The surface this binder covers is a largely helical patch on the Rap1a immunity protein domain-containing protein of Rhizobiales bacterium GAS191. It offers two neighboring phenylalanines, a tyrosine and several aliphatic side chains, mixed with polar and charged groups. Our design is a helical minibinder of 63 residues. Every structure here is a computer model, and every effect on binding is predicted by scoring those models, not measured.

The target sequence is: MKKALCAFFCLALASPIAAAQDIHSANYLLEGCRIVASGATPPDGQMFRATMCMGKLEAVVFFASSIDTPNRSCPPRGVPDSQVAKVVVAYLDQNPARLHQVFLGLAYEAVAKAWPCPAQ

The binder starts as: MKTEKQKQIERLAKIVANKIKEDPEKYPFLESPGFEDALLFIIPGATKEDVEEIRRRTRELLK

The two are predicted to dock like this:
Amino acid sequence: MKKALCAFFCLALASPIAAAQDIHSANYLLEGCRIVASGATPPDGQMFRATMCMGKLEAVVFFASSIDTPNRSCPPRGVPDSQVAKVVVAYLDQNPARLHQVFLGLAYEAVAKAWPCPAQ
Amino acid sequence: MKTEKQKQIERLAKIVANKIKEDPEKYPFLESPGFEDALLFIIPGATKEDVEEIRRRTRELLK
């Protein structure tokens, strides 16, 4: 098998123009989180991003008080997913230079800033 | 001899089990991708196998 033939064939097969997005970045998830924040049913084209955002925010709330400082947080009991999303979206909108970072890191920061735990 | 990661695995399994005992409707979260994503972020150097160990210990504590 010739390396040149394999490279030519791989380039022809890989001609998709669209760049791959990091599905764990805040850049990818922000638009899904806007839909969660609105409380609306996601449009078909946004179902995946909205569902991923909601699942990650539920995880952030689930572990909120169980992670170490500085990102430890105490959200209100029973806080709606849409309210958590509003907090996170506002934080992301205020930090456009960081949107390439991992979404979960920024989400934990946002929730910790919004709902700090009482002093021990 | 336990490592710091092993101590966190044991602690987090107890925390997760207690939260599910308090609210059994949260049991499906244990099996979700969101559970894995969160734990890989929380535990420095965690692997997917470490997350599965937390799940296994949690299910044992829920018996």

Each mutant is made from the best design so far, which we call the template, and compared with it. Changes are always in the binder, and the residues they touch are the target's.

## Mutant 1

We begin with isoleucine 15 to methionine and phenylalanine 29 to tryptophan. Ile15, in helix 1, rests on the target's Ser66, while Phe29, in helix 2, covers Ala59, Phe62 and Phe63.

The mutant scores far below the template and cannot be placed reliably on the target. Tryptophan may be too bulky, though either change could be responsible.

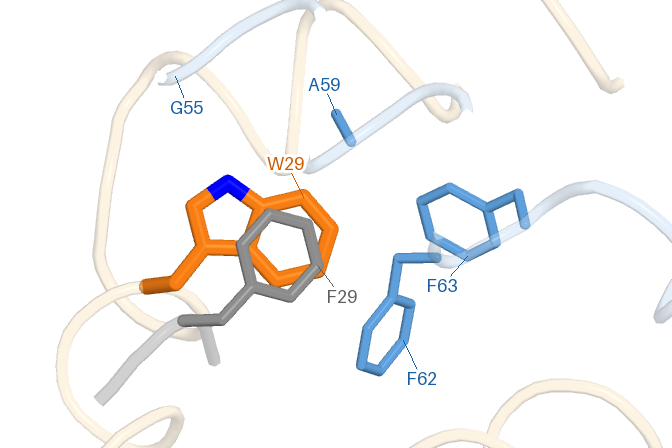
Phenylalanine 29 to tryptophan near Ala59, Phe62 and Phe63, with the old side chain gray, the new one orange and target residues blue. In every panel, a dashed line is a polar contact in that particular model; the text goes by what most predictions agree on, which may be fewer bonds.

## Mutant 2

Next come lysine 19 to arginine and phenylalanine 35 to tyrosine. Lys19 lies against the target's Phe62 and hydrogen-bonds to its backbone; Phe35, in helix 3, meets Phe63.

Predicted binding is reduced. Arginine keeps both interactions, but tyrosine only grazes Ala59 and Phe63, suggesting that its hydroxyl suits this nonpolar spot poorly.

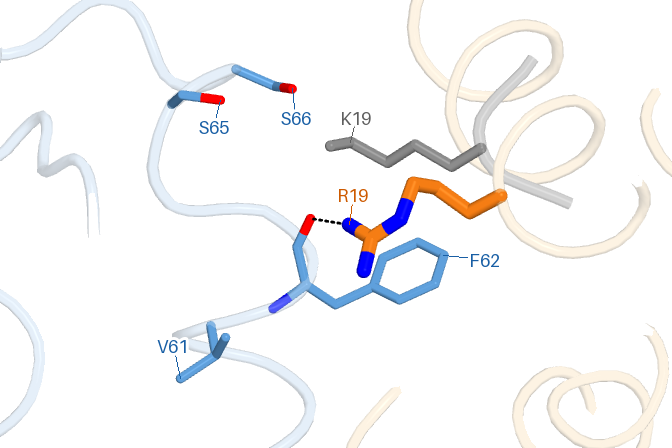
Lysine 19 to arginine, beside the target's Phe62, Ser65 and Ser66.

## Mutant 3

Now we take phenylalanine 35 to methionine alone, replacing the ring that lies on the target's Phe63.

This scores above the template and takes its place. Met35 still touches Phe63, and its flexible, nonpolar chain probably settles there more easily than a rigid ring.

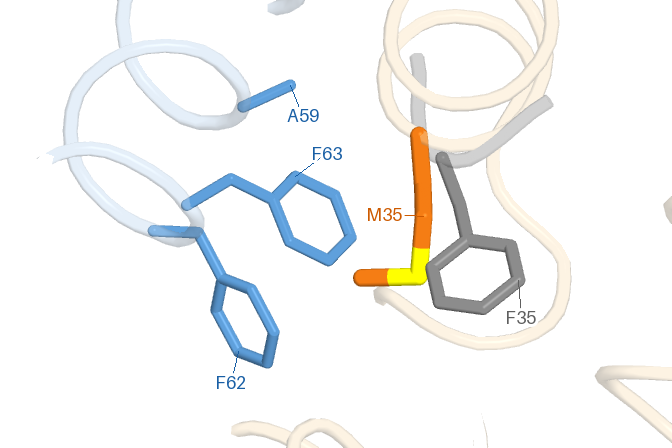
Phenylalanine 35 to methionine, with the target's Ala59, Phe62 and Phe63.

## Mutant 4

Methionine 35 to isoleucine comes with alanine 38 to glutamate. Both old residues touch the target's Phe63.

The pair is expected to hurt badly. Ile35 keeps that contact, while Glu38 meets Ala59, Phe63 and Tyr108, even hydrogen-bonding to the tyrosine. Burying a charge may cost more than the bond repays, and branched isoleucine may fit less well.

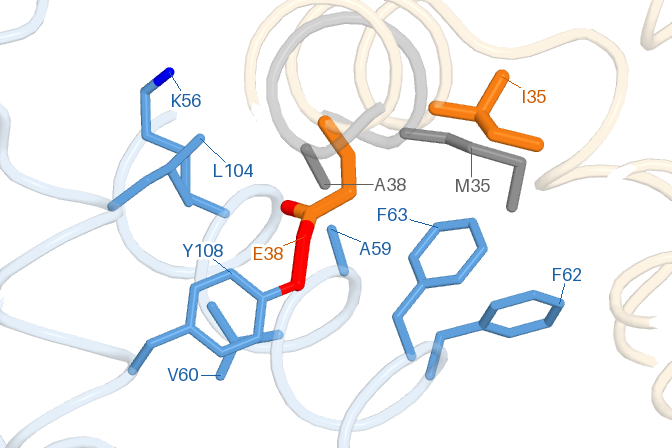
Alanine 38 to glutamate and methionine 35 to isoleucine, near the target's Ala59, Phe63 and Tyr108.

## Mutant 5

Consider isoleucine 15 to lysine with aspartate 37 to asparagine. Ile15 touches the target's Ser66, and Asp37 forms a salt bridge with its Lys56.

Predicted binding is sharply reduced, and no dependable bound arrangement emerges. Neutralizing the bridge's acid or putting charge at a nonpolar position could each explain it.

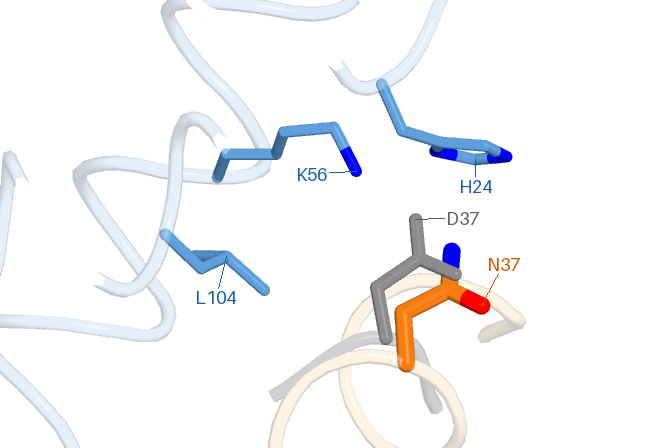
Aspartate 37 to asparagine, beside the target's His24, Lys56 and Leu104.

## Mutant 6

Here lysine 19 to arginine joins alanine 38 to arginine. The old residues contact the target's Phe62 and Phe63, respectively.

By the score, this mutant is far inferior, and its placement is uncertain. Since Arg19 keeps its contacts in mutant 2, the likelier problem is the long, charged Arg38 facing hydrophobic surface.

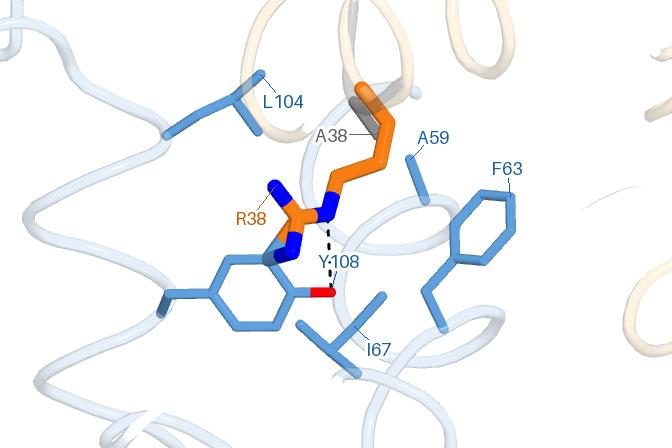
Alanine 38 to arginine, among the target's Phe63, Leu104 and Tyr108.

## Mutant 7

The changes are isoleucine 15 to valine and alanine 38 to valine, at positions touching the target's Ser66 and Phe63, respectively.

Predicted binding is improved, and both valines enter the template. Val15 stays on Ser66, while Val38 reaches Ala59, Val60, Phe63, Leu104 and Tyr108. It plausibly fills a hydrophobic hollow, although we cannot separate the two contributions.

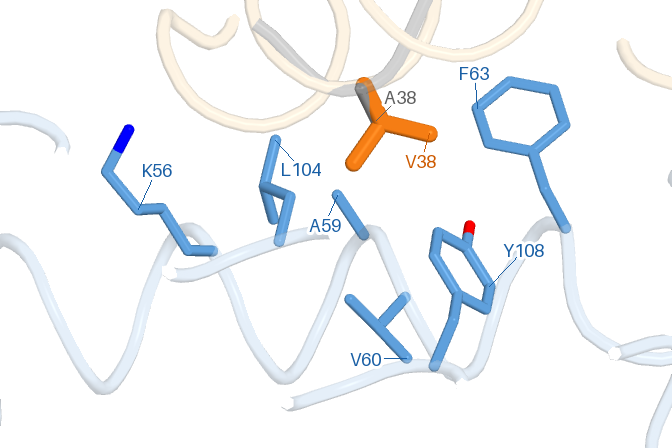
Alanine 38 to valine, among the target's Ala59, Val60, Phe63, Leu104 and Tyr108.

## Mutant 8

What about phenylalanine 41 to histidine? Phe41 spreads across the target's Val102, Leu104, Gly105 and Tyr108.

Predicted binding is essentially unchanged, so the template stays. Histidine touches only Leu104 and Tyr108; perhaps a flat ring against those two is enough.

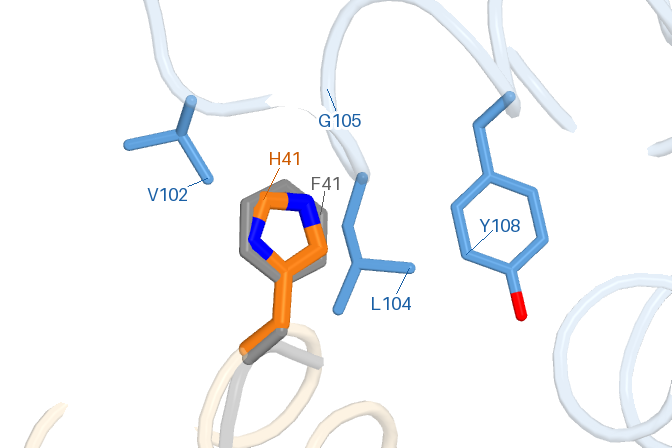
Phenylalanine 41 to histidine, with the target's Val102, Leu104, Gly105 and Tyr108.

## Mutant 9

In helix 2, lysine 26 to tyrosine replaces a side chain leaning on the target's Phe62.

The mutant scores about level with the template, which we keep. Tyrosine also leans on Phe62, so a ring seems to add little over lysine's hydrocarbon stem.

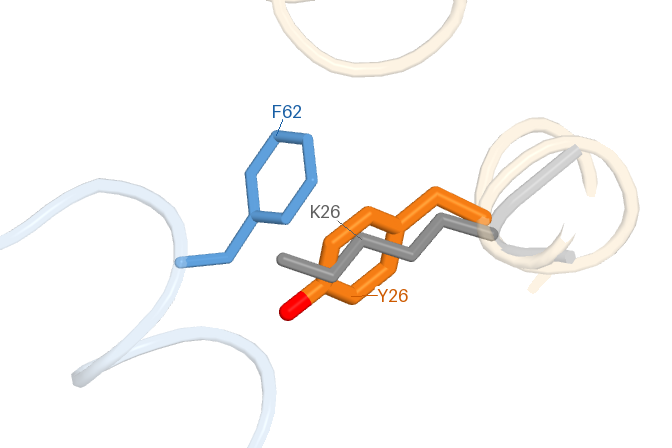
Lysine 26 to tyrosine, next to the target's Phe62.

## Mutant 10

Leucine 12 to isoleucine is paired with phenylalanine 29 to histidine. Leu12 touches the target's Phe63, and Phe29 covers Ala59, Phe62 and Phe63.

Together they are expected to hurt greatly. Ile12 holds its contact, but His29 touches just Glu58 and Phe62. A polar ring leaving hydrophobic surface may outweigh the gains elsewhere, where the binder's Lys19 hydrogen-bonds to Ser66 and its Met35 reaches Phe62.

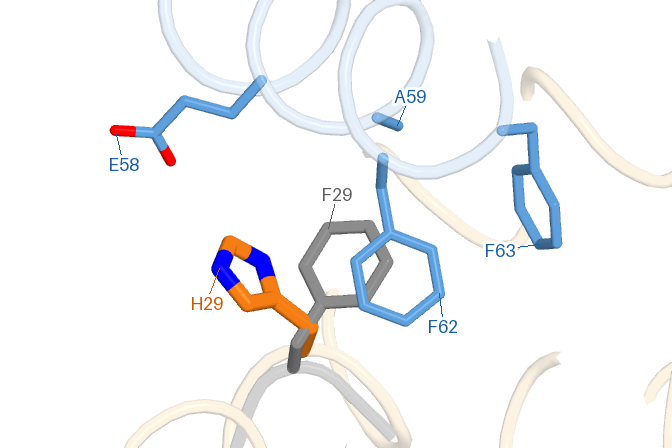
Phenylalanine 29 to histidine, near the target's Glu58, Ala59, Phe62 and Phe63.

## Mutant 11

Now take valine 16 to serine with phenylalanine 29 to leucine. Both old residues touch the target's Phe62 and Phe63, and Phe29 also meets Ala59.

The result is superior by the score and becomes the template. Ser16 keeps both phenylalanines, and Leu29 sits on Glu58, Ala59 and Phe62. Elsewhere in the binder, Val15 gains Phe63, and Ile20 and Met35 gain Phe62, while Lys19 loses its backbone hydrogen bond and Val38 leaves Phe63. The two smaller side chains may let their neighbors close around the rings.

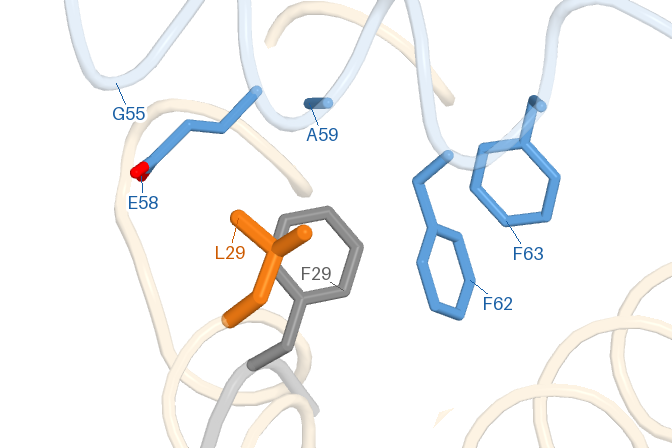
Phenylalanine 29 to leucine, near the target's Glu58, Ala59, Phe62 and Phe63.

## Mutant 12

Phenylalanine 41 to isoleucine replaces the ring spanning the target's Val102, Leu104, Gly105 and Tyr108.

This scores below the template. Ile41 retains only Leu104, although the binder's Met35 picks up Ala59. Unlike histidine, the branched chain misses Tyr108, which may be the contact that matters.

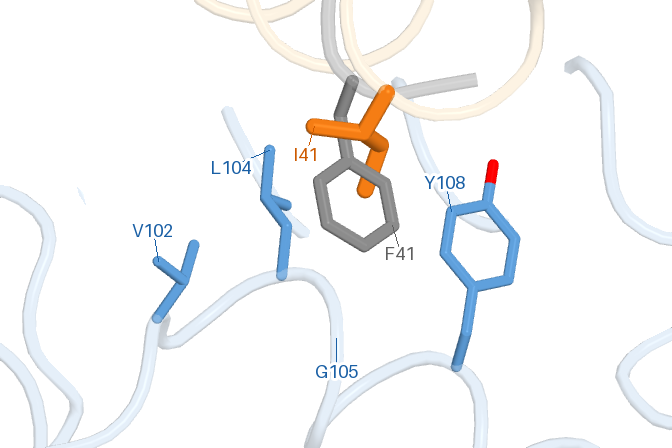
Phenylalanine 41 to isoleucine, with the target's Val102, Leu104, Gly105 and Tyr108.

## Mutant 13

Aspartate 37 to glutamine accompanies valine 38 to tyrosine. Asp37 pairs with the target's Lys56, and Val38 nestles among Ala59, Val60, Leu104 and Tyr108.

Predicted binding is reduced. Gln37 touches His24 and Lys56 without a salt bridge, and Tyr38 meets Ala59, Val60 and Phe63. The binder's Lys19 gains hydrogen bonds, but its Phe41 loses Tyr108 and its Ile42 loses Phe63 and Ile67, as though tyrosine props helix 3 away.

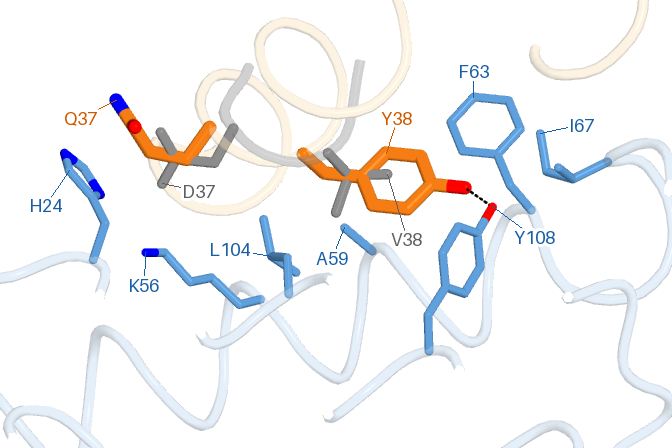
Valine 38 to tyrosine and aspartate 37 to glutamine, near the target's His24, Lys56, Phe63 and Tyr108.

## Mutant 14

We turn to lysine 19 to tyrosine and methionine 35 to glutamine. Both old residues contact the target's Phe62, and Met35 also touches Phe63.

The combination is expected to hurt. Those contacts survive and the binder's Val38 regains Phe63, but its Ser16 loses Phe63 and its Lys26 loses Phe62. Glutamine's amide may be too polar for these rings, though Tyr19 could contribute.

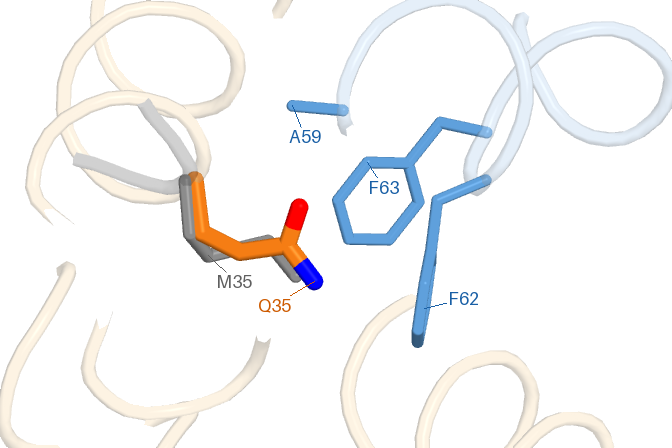
Methionine 35 to glutamine, with the target's Ala59, Phe62 and Phe63.

## Mutant 15

Isoleucine 20 to valine and lysine 26 to leucine alter two residues resting on the target's Phe62.

Predicted binding is about the same, and the template stands. Leu26 keeps the contact, while Val20 has no consistent partner. The binder's Ser16 loses Phe63, but its Lys19 regains the backbone hydrogen bond, so small effects may cancel.

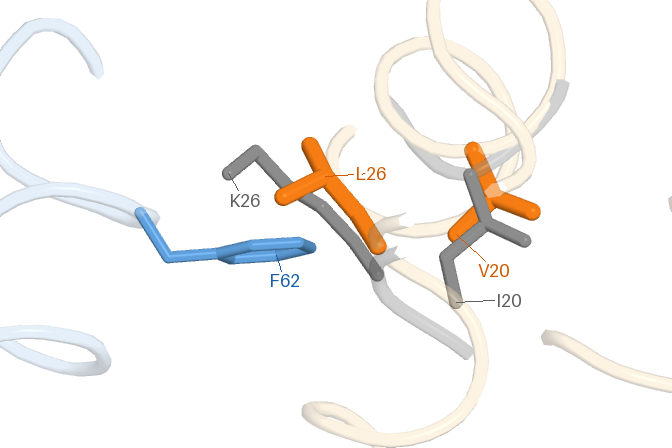
Lysine 26 to leucine and isoleucine 20 to valine, around the target's Phe62.

## Mutant 16

Phenylalanine 41 to histidine returns on the current template, where Phe41 still spans the target's Val102, Leu104, Gly105 and Tyr108.

The score hardly moves, and phenylalanine stays. Histidine again holds Leu104 and Tyr108, supporting the idea that a ring reaching both suffices.

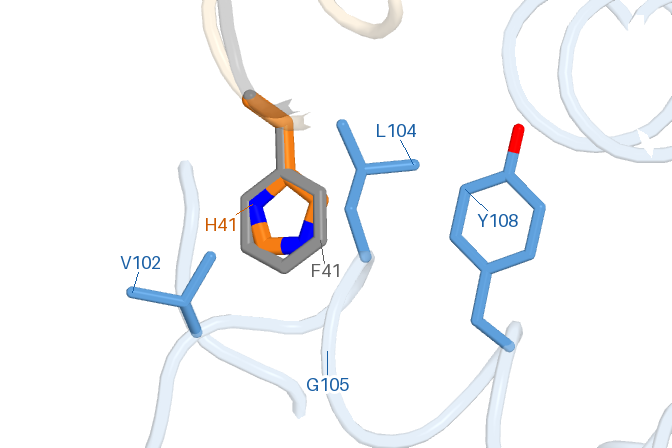
Phenylalanine 41 to histidine, beside the target's Leu104 and Tyr108.

## Mutant 17

In helix 1 we have valine 15 to leucine and serine 16 to proline. Val15 touches the target's Phe63 and Ser66, and Ser16 touches Phe62 and Phe63.

This scores far below the template. Pro16 keeps both partners and Leu15 only Ser66, while the binder's Lys19 recovers its hydrogen bond and its Val38 regains Phe63. The contacts hardly explain so large a drop; proline, lacking a backbone NH, may disrupt the helix.

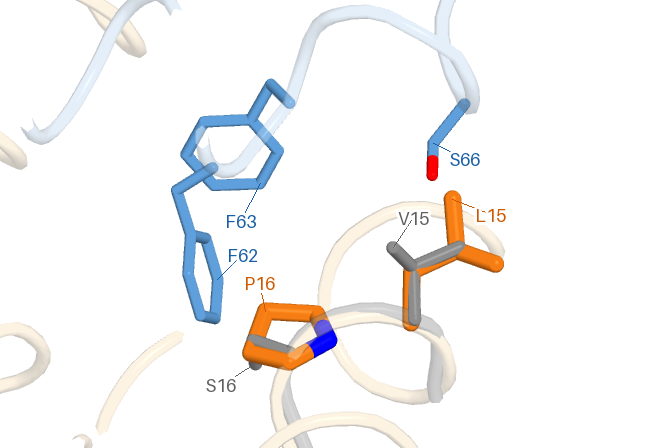
Serine 16 to proline and valine 15 to leucine, near the target's Phe62, Phe63 and Ser66.

## Mutant 18

Aspartate 37 to alanine comes with valine 38 to isoleucine. Asp37 bridges to the target's Lys56, and Val38 contacts Ala59, Val60, Leu104 and Tyr108.

The mutant is inferior by the score. Ile38 adds Phe63 and the binder's Lys19 regains its hydrogen bond, but Ala37 merely brushes Lys56 and Leu104. The missing salt bridge is a likely cause, though isoleucine could also crowd the hollow.

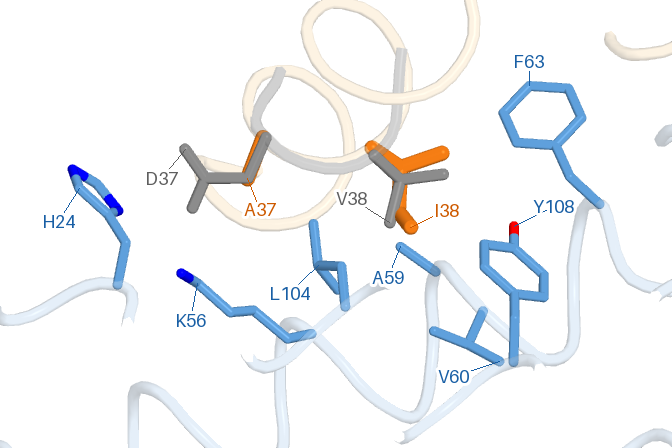
Valine 38 to isoleucine and aspartate 37 to alanine, near the target's Lys56, Phe63, Leu104 and Tyr108.

## What the predictions favor

The best design is mutant 11, which scores far above the start and has a confidently modelled interface. It carries isoleucine 15 to valine, valine 16 to serine, phenylalanine 29 to leucine, phenylalanine 35 to methionine and alanine 38 to valine.

Its sequence is: MKTEKQKQIERLAKVSANKIKEDPEKYPLLESPGMEDVLLFIIPGATKEDVEEIRRRTRELLK

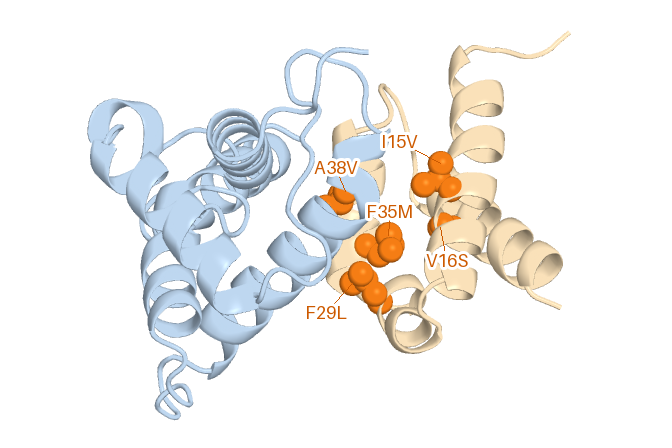
The final complex, with the target pale blue, the binder pale orange and side chains that differ from the start as orange spheres.

The predictions favor surrounding the target's Phe62 and Phe63 with mostly nonpolar side chains of modest size: the binder's Leu29 and Met35, with small Val15 and Ser16, supported by Leu12, Ile20, Leu39 and Ile42. Position 26 appears tolerant. Along helix 3, they favor aspartate at 37 opposite the target's Lys56, valine at 38 in the hydrophobic hollow, and a flat ring at 41 against the target's Leu104 and Tyr108.

Most changes come in pairs, so the warnings are largely inferences. The predictions argue against charge or bulk at 38, tryptophan or histidine at 29, polar groups at 35, longer side chains at 15, proline at 16, and giving up either the acid at 37 or the ring at 41.